# Shaping a minibinder against a dynein light chain

Our target is a dynein light chain from the Tremellomycetes, a class of fungi. The site we are looking at spans several of its strands and a neighbouring helical surface, and the binder is a minibinder of 66 residues.

Here is the target: MSSSGSTLLSPSEAKSGESGELVPLGGGGGAPVKAVIKNVDMSEEMQQRAVDTSSAALERYNVEKDIAMFVKREFDRLYGTTWHCVVGKNFGSFVTHETKNFIYFYLGPIAILLWKTS

And here is the starting binder: PKTIRDGKYTIIERRTREGLHAAIYRDTPRGLAPLAYLFAPLEDPDNPPEDEYYLDDDGEIIIVVR

Computed backbone of the complex, before any changes:
């Protein structure tokens, strides 16, 4: 609640869980990961899902391939095929995507490109 | 340029002094449909990354390795 959480959600959704406070007690688990959306054509709900899904992938995997596979597969399951995901540190891109189905964002040092084609 | 094909996707890869260029297409009955163009600058020429492209039957996961 207090220290600059970067959530996009209103306080009412924050209150539904035990996430009102984000200060880790003791030694704090993994590194804090900030989501920075650089370019997007996607609903707010899907944007939040992309960030949450990618955060979960980072908790489980260290290799960009596995992170990208996890995110792509979850989006295929949730929103239909075909989604594509590129994960890397430093890359430029140009993609052809369906309207309202594109996001490019960073989670910490990791850049994530996620988009849908027919 | 190096061409990588798996029956569903085609990747045309070029390495230049500036870095790796990858043009990625989906194979369709009407020809190659553009999917993405990626550019990854060469950051450490003494430790070139291993490029890994993962392609499966339902979709494509493309990893730009730096």

None of these binders has been made or assayed; the structures and outcomes are all computed.

At the start, binder strand 4 makes most of the contacts. Its Y37 and F39 form backbone hydrogen bonds with target F94 and G92, while its L35, A36, L38 and P41 rest against the target surface. Elsewhere, binder R26 hydrogen-bonds to target T117, and binder Y54 leans on target K65. Every mutation is in the binder, and we compare each mutant with the best design so far, which I call the template.

## The sheet and the neighbouring helix

We begin with A36W+I63R, whose predicted affinity stands far below the template's. Binder A36 sits against target W115, and binder I63 just grazes target V87. The mutant cannot be placed reliably on the target. Tryptophan may be too bulky for an alanine's space, though the arginine could also be responsible.

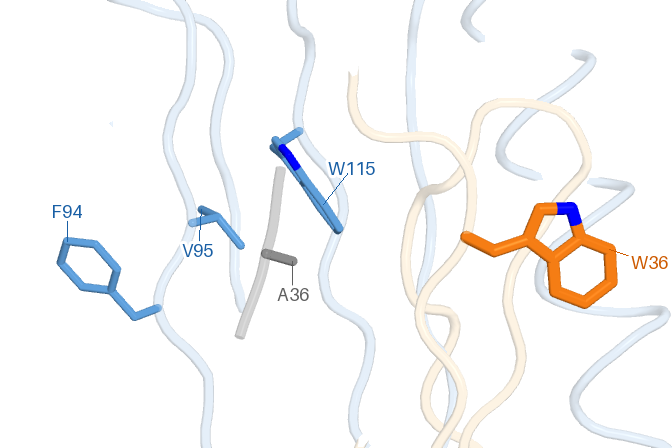
A36W laid onto the earlier pose, with the old side chain gray, the new one orange, and target F94, V95 and W115 blue. In every panel, a dashed line is a polar contact in that particular model; the text counts only contacts that most of the models share.

Next comes E50R+I62Y, which is predicted to help binding greatly. Binder position 50 has no lasting target contact before or after. In strand 6, binder I62 only brushes target C85, whereas the tyrosine lies against A68, M69 and K72 on the target helix. That broader packing plausibly supplies the gain, although we cannot separate the two mutations. This mutant becomes the template.

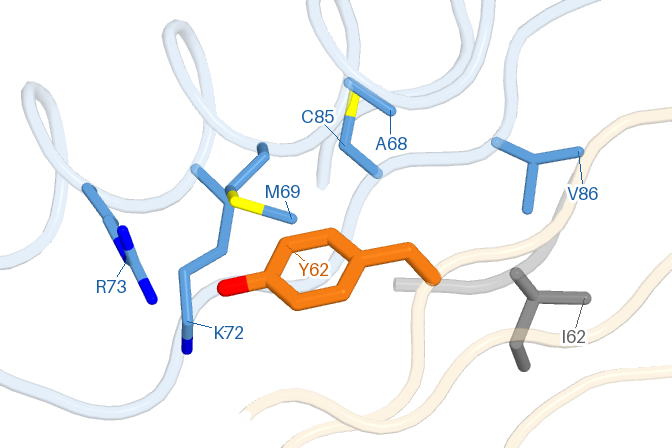
I62Y beside target A68, M69, K72 and C85.

With E43P+N47D, the binder is expected to bind much worse. Binder E43, in a loop, hydrogen-bonds to target N90, and proline gives that up. Binder position 47 holds no steady contact in either form. The lost bond is one likely cost, and a stiffer loop may be another.

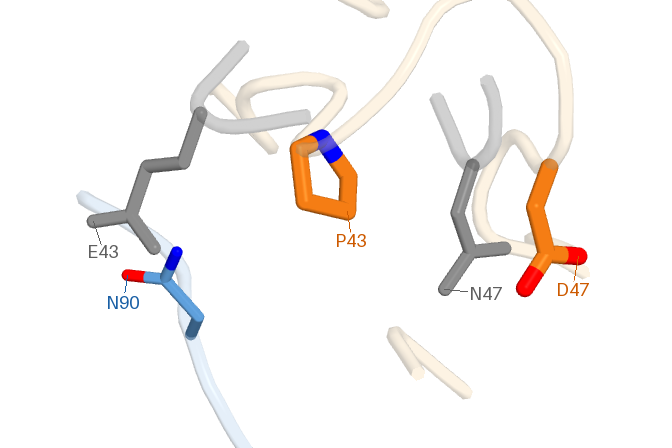
E43P+N47D, shown with target N90.

## Along binder strand 4

Now take Y37W+V64L: predicted binding goes sharply down. Binder Y37 pairs its backbone with target F94, and binder V64 nestles against target E64 and K65. No trustworthy pose emerges for the mutant. Both side chains grow, so crowding is a reasonable guess, but we have no new contacts to check it against.

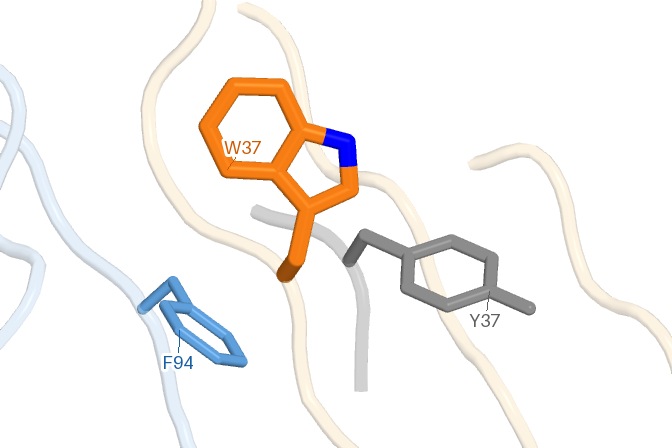
Y37W beside target F94.

For R26L+L35Q, modelled binding trails the template's by a wide margin. Binder R26 offers a hydrogen bond to target T117, and binder L35 covers target H84 and W115. The mutant's placement is uncertain. Chemically, a leucine side chain cannot make that bond, and glutamine is probably a poorer partner for those rings.

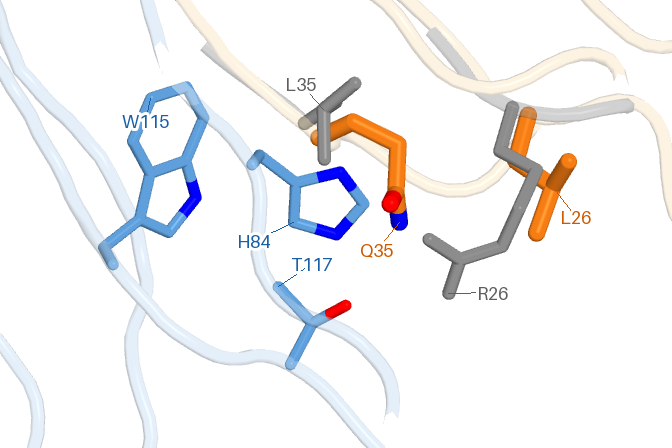
R26L+L35Q laid onto the earlier pose, with target H84, W115 and T117.

Grafting L38Q+E60A onto the template greatly loosens its predicted grip. Binder L38 touches target V86, F91 and S93, of which glutamine keeps only F91. Binder A60 loses the glutamate's salt bridge to target K72 and merely skims the surface. New contacts with target P11 and K15 do not compensate. I suspect the polar amide suits this largely nonpolar patch poorly, though both mutations may contribute.

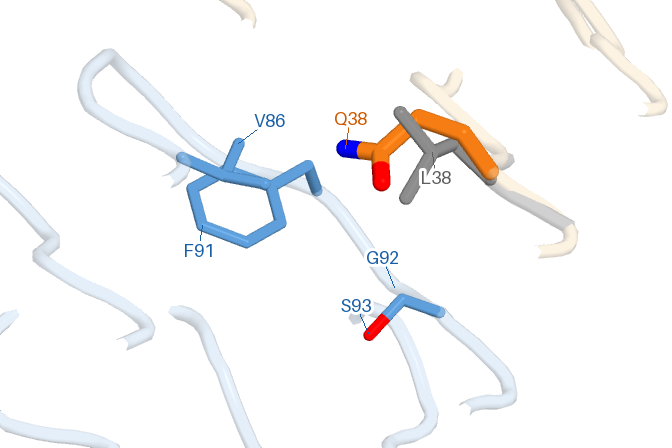
L38Q, with the old binder laid onto the new pose, near target V86, F91 and S93.

After P29D+L38I, computed affinity stands about level with the template's. Binder position 29, in a loop, has no stable contact either way. Binder I38 keeps target V86 and F91 while letting go of S93, which suggests that the hydrophobic contacts are the ones that matter here. We keep the existing template.

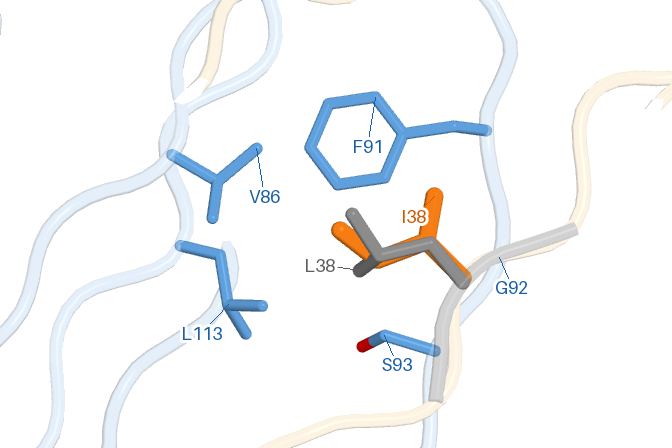
L38I among target V86, F91, S93 and L113.

The pair P41N+Y54D is predicted to hinder binding severely. In the template, binder P41 rests on target N90 and binder Y54 on target K65, while the mutant finds no convincing position. Both rings give way to small polar groups, which could cost packing or disturb the binder's own fold.

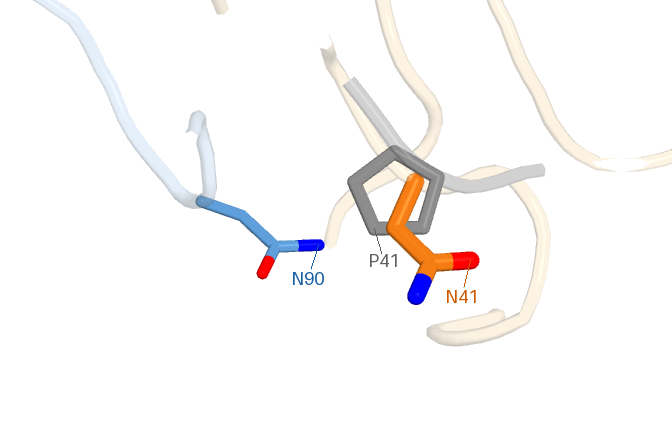
P41N beside target N90.

## Contacts on both sides of the site

Y37L+Y62D makes the modelled binder hold the target much less well. Binder Y37 pairs with target F94, and binder Y62 covers target A68, M69 and K72. We get no dependable pose afterwards. A short, charged aspartate seems a poor cover for that helix patch, but the leucine may share the blame.

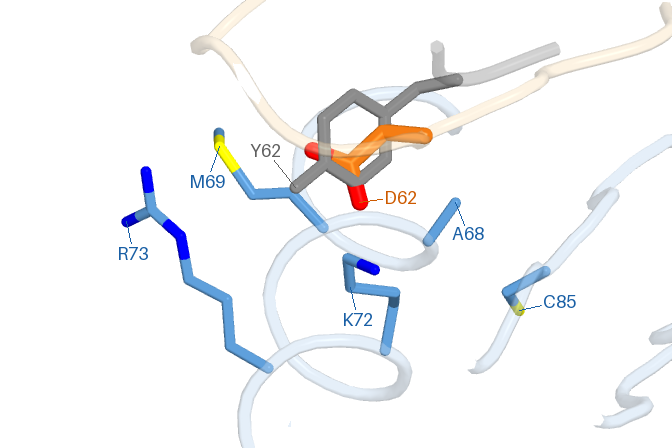
Y62D near target A68, M69, K72 and R73.

With Y62R+V65L, predicted binding goes down. Binder R62 still reaches target A68 and M69, but it loses K72 and brings its positive charge close to target R73. Binder L65 preserves the backbone bonds to target V87 and K89 and the packing on F91, and adds V86. Charge repulsion looks the likelier cause, although this mutant does not isolate it.

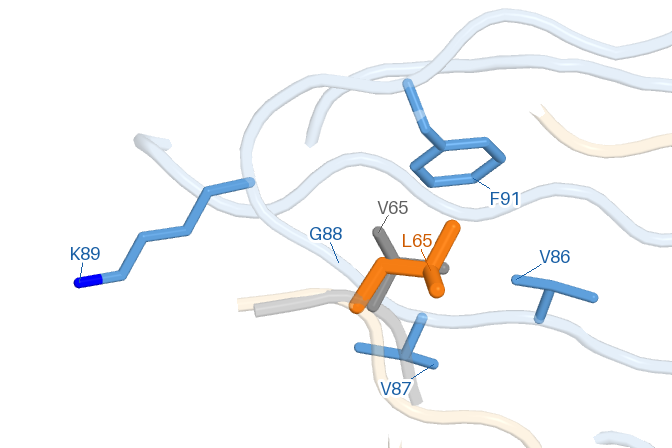
V65L with target V86, V87, K89 and F91.

Computed binding by F39L+Y54A falls far behind the template's. Binder F39 shares a backbone bond with target G92, binder Y54 lies against target K65, and the mutant's arrangement is unresolved. Leucine could in principle keep that bond, while alanine removes most of the tyrosine's surface. Both replacements of Y54 thus accompany a loss, though neither comes alone.

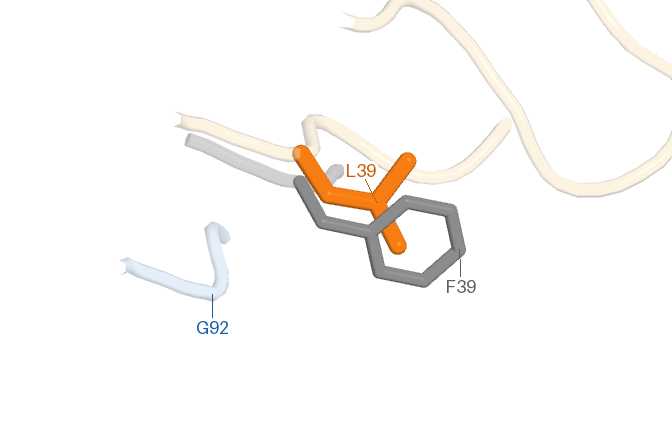
F39L beside target G92.

Putting L38Y+E60Y onto the template weakens its predicted hold considerably. Binder L38 fits against target V86, F91 and S93, whereas tyrosine only grazes F91, G92 and S93. Binder Y60 trades a salt bridge with target K72 for a glancing touch, and the bridge from binder D56 to target R73 goes too. Perhaps these rings are too large to settle in.

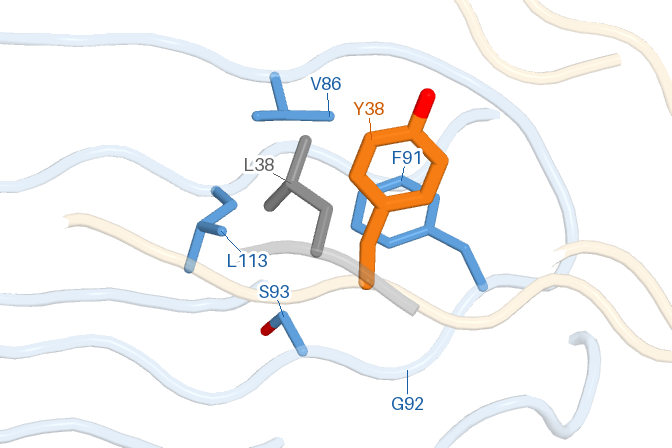
L38Y among target V86, F91, G92 and S93.

## Along binder strand 6

Predicted affinity after Y62N+V64H stands far below the template's. Binder position 62 leaves target A68, M69 and K72 for K65, and binder position 64 loses its hold on target E64 and K65. The binder shifts, giving up its salt bridges to target K72 and R73 and its backbone bond from I63 to target V87. Nonpolar packing on the helix may therefore help keep this strand aligned.

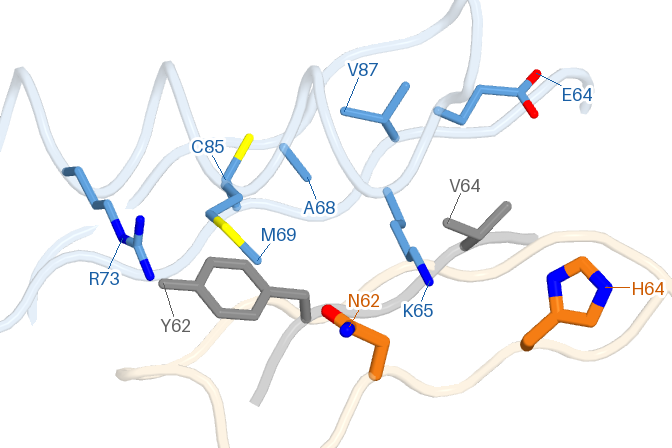
Y62N+V64H with target E64, K65, A68 and M69.

R26H+V64E is expected to hinder binding badly. Binder H26 lacks the arginine's hydrogen bond to target T117. Binder V64 sits against target E64 and K65, and its replacement puts a negative charge right beside that target glutamate. Repulsion is the natural reading, with a possible contribution from the histidine.

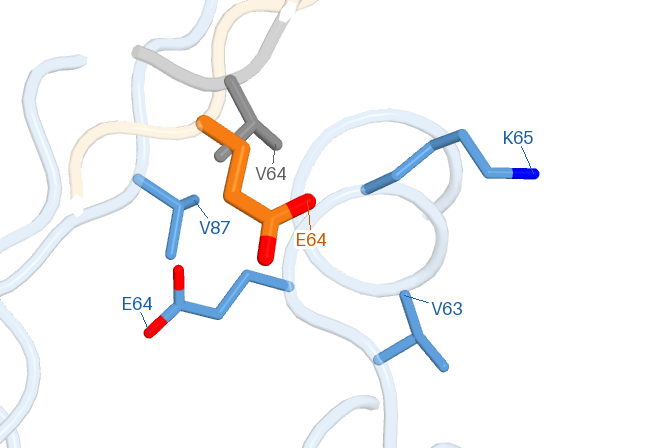
V64E in the binder, near target V63, E64, K65 and V87.

R14E+I63V makes the design bind better, according to the prediction. Binder position 14 makes no steady contact in either form. Binder V63 does what isoleucine does in the template, touching target V86 and pairing with the backbone of V87. The contacts do not explain the gain. Notice that the salt bridge from binder E60 to target K72 disappears, so it seems dispensable. We carry both mutations forward in the new template.

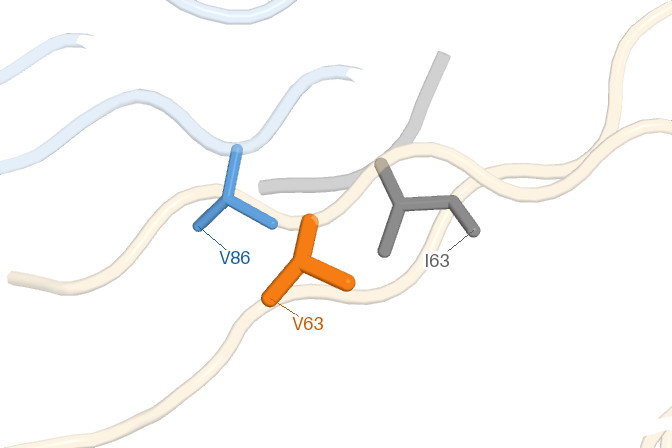
I63V beside target V86.

On to R26E+V65W, where computed binding drops steeply. In this template binder R26 already has no lasting contact, and glutamate gains none. Binder W65 keeps the backbone bond to target V87 but loses the valine's bond to K89 and its packing on F91. The bulky ring probably pries this end of the strand away, though the charge reversal may matter too.

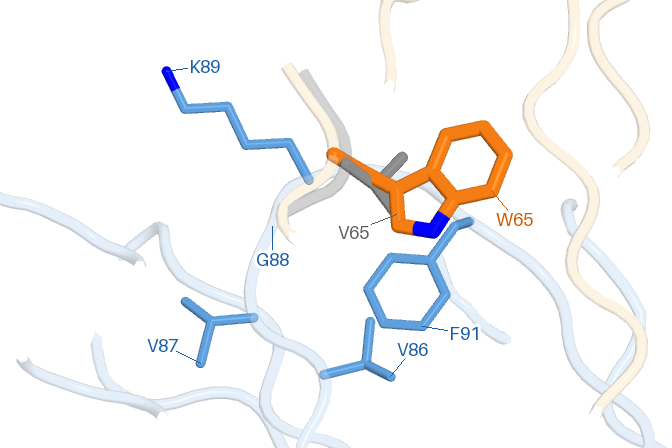
V65W with target V87, G88, K89 and F91.

Predicted binding by D6L+Y62V surpasses the template's. Binder position 6 has no stable target contact before or after. Binder V62 keeps target A68 and M69 and releases K72. Meanwhile binder V63 gains a backbone bond to target C85, binder E60 meets target T82, and binder D56 loses its bridge to target R73. The smaller, strand-friendly valine may allow closer pairing, though D6L could contribute. Both mutations are kept.

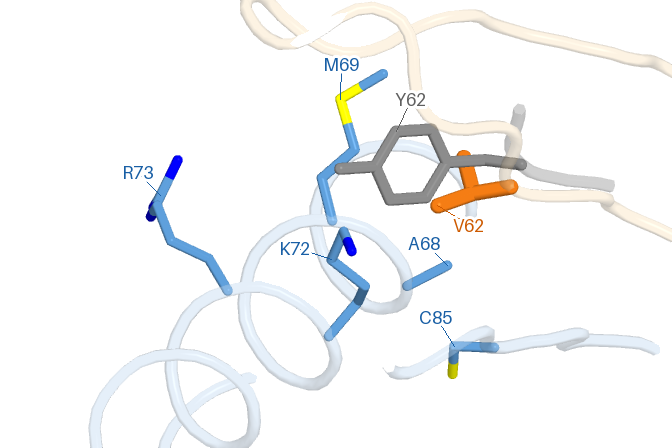
Y62V near target A68, M69, K72 and C85.

## The whole interface

That mutant is our best design overall. It carries D6L+R14E+E50R+I62V+I63V relative to the start, and it is predicted to bind far better, with a confidently modelled interface.

Its sequence is: PKTIRLGKYTIIEERTREGLHAAIYRDTPRGLAPLAYLFAPLEDPDNPPRDEYYLDDDGEIVVVVR

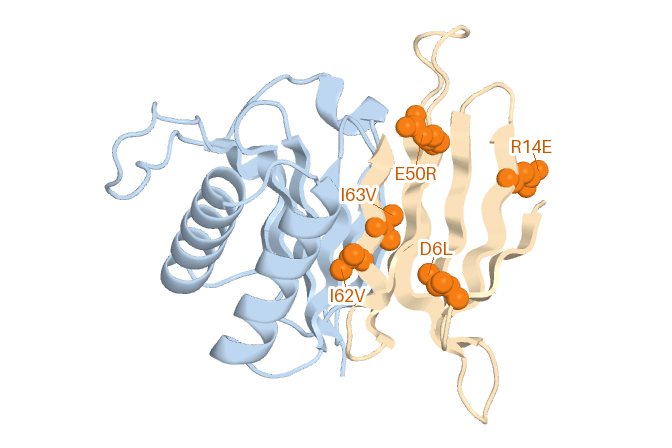
The final complex, with the target pale blue, the binder pale orange, and side chains that differ from the start as orange spheres.

So what does this target want? The predictions favor backbone pairing along two binder strands. In strand 4, binder Y37 and F39 pair with target F94 and G92. In strand 6, binder V63 pairs with target C85 and V87, and binder V65 with target V87 and K89.

Around that pairing, they favor nonpolar side chains of modest size. That means keeping binder L35 and A36 against target W115, leucine or isoleucine at binder 38 against target V86, and valines at binder 62 through 65. Tyrosine also serves at 62, where covering target A68 and M69 with an uncharged group appears useful. At the edges, the favored design keeps binder P41 and E43 on target N90, binder Y54 on target K65, binder E60 on target K72 and T82, and binder R66 in a salt bridge with target E64.

Since the mutations come in pairs, the lessons about single positions remain inferences. With that caution, the predictions favor avoiding bulky rings at binder 36, 38 and 65, strongly polar replacements at binder 35, 38, 62 and 64, and like charges next to target E64 or R73.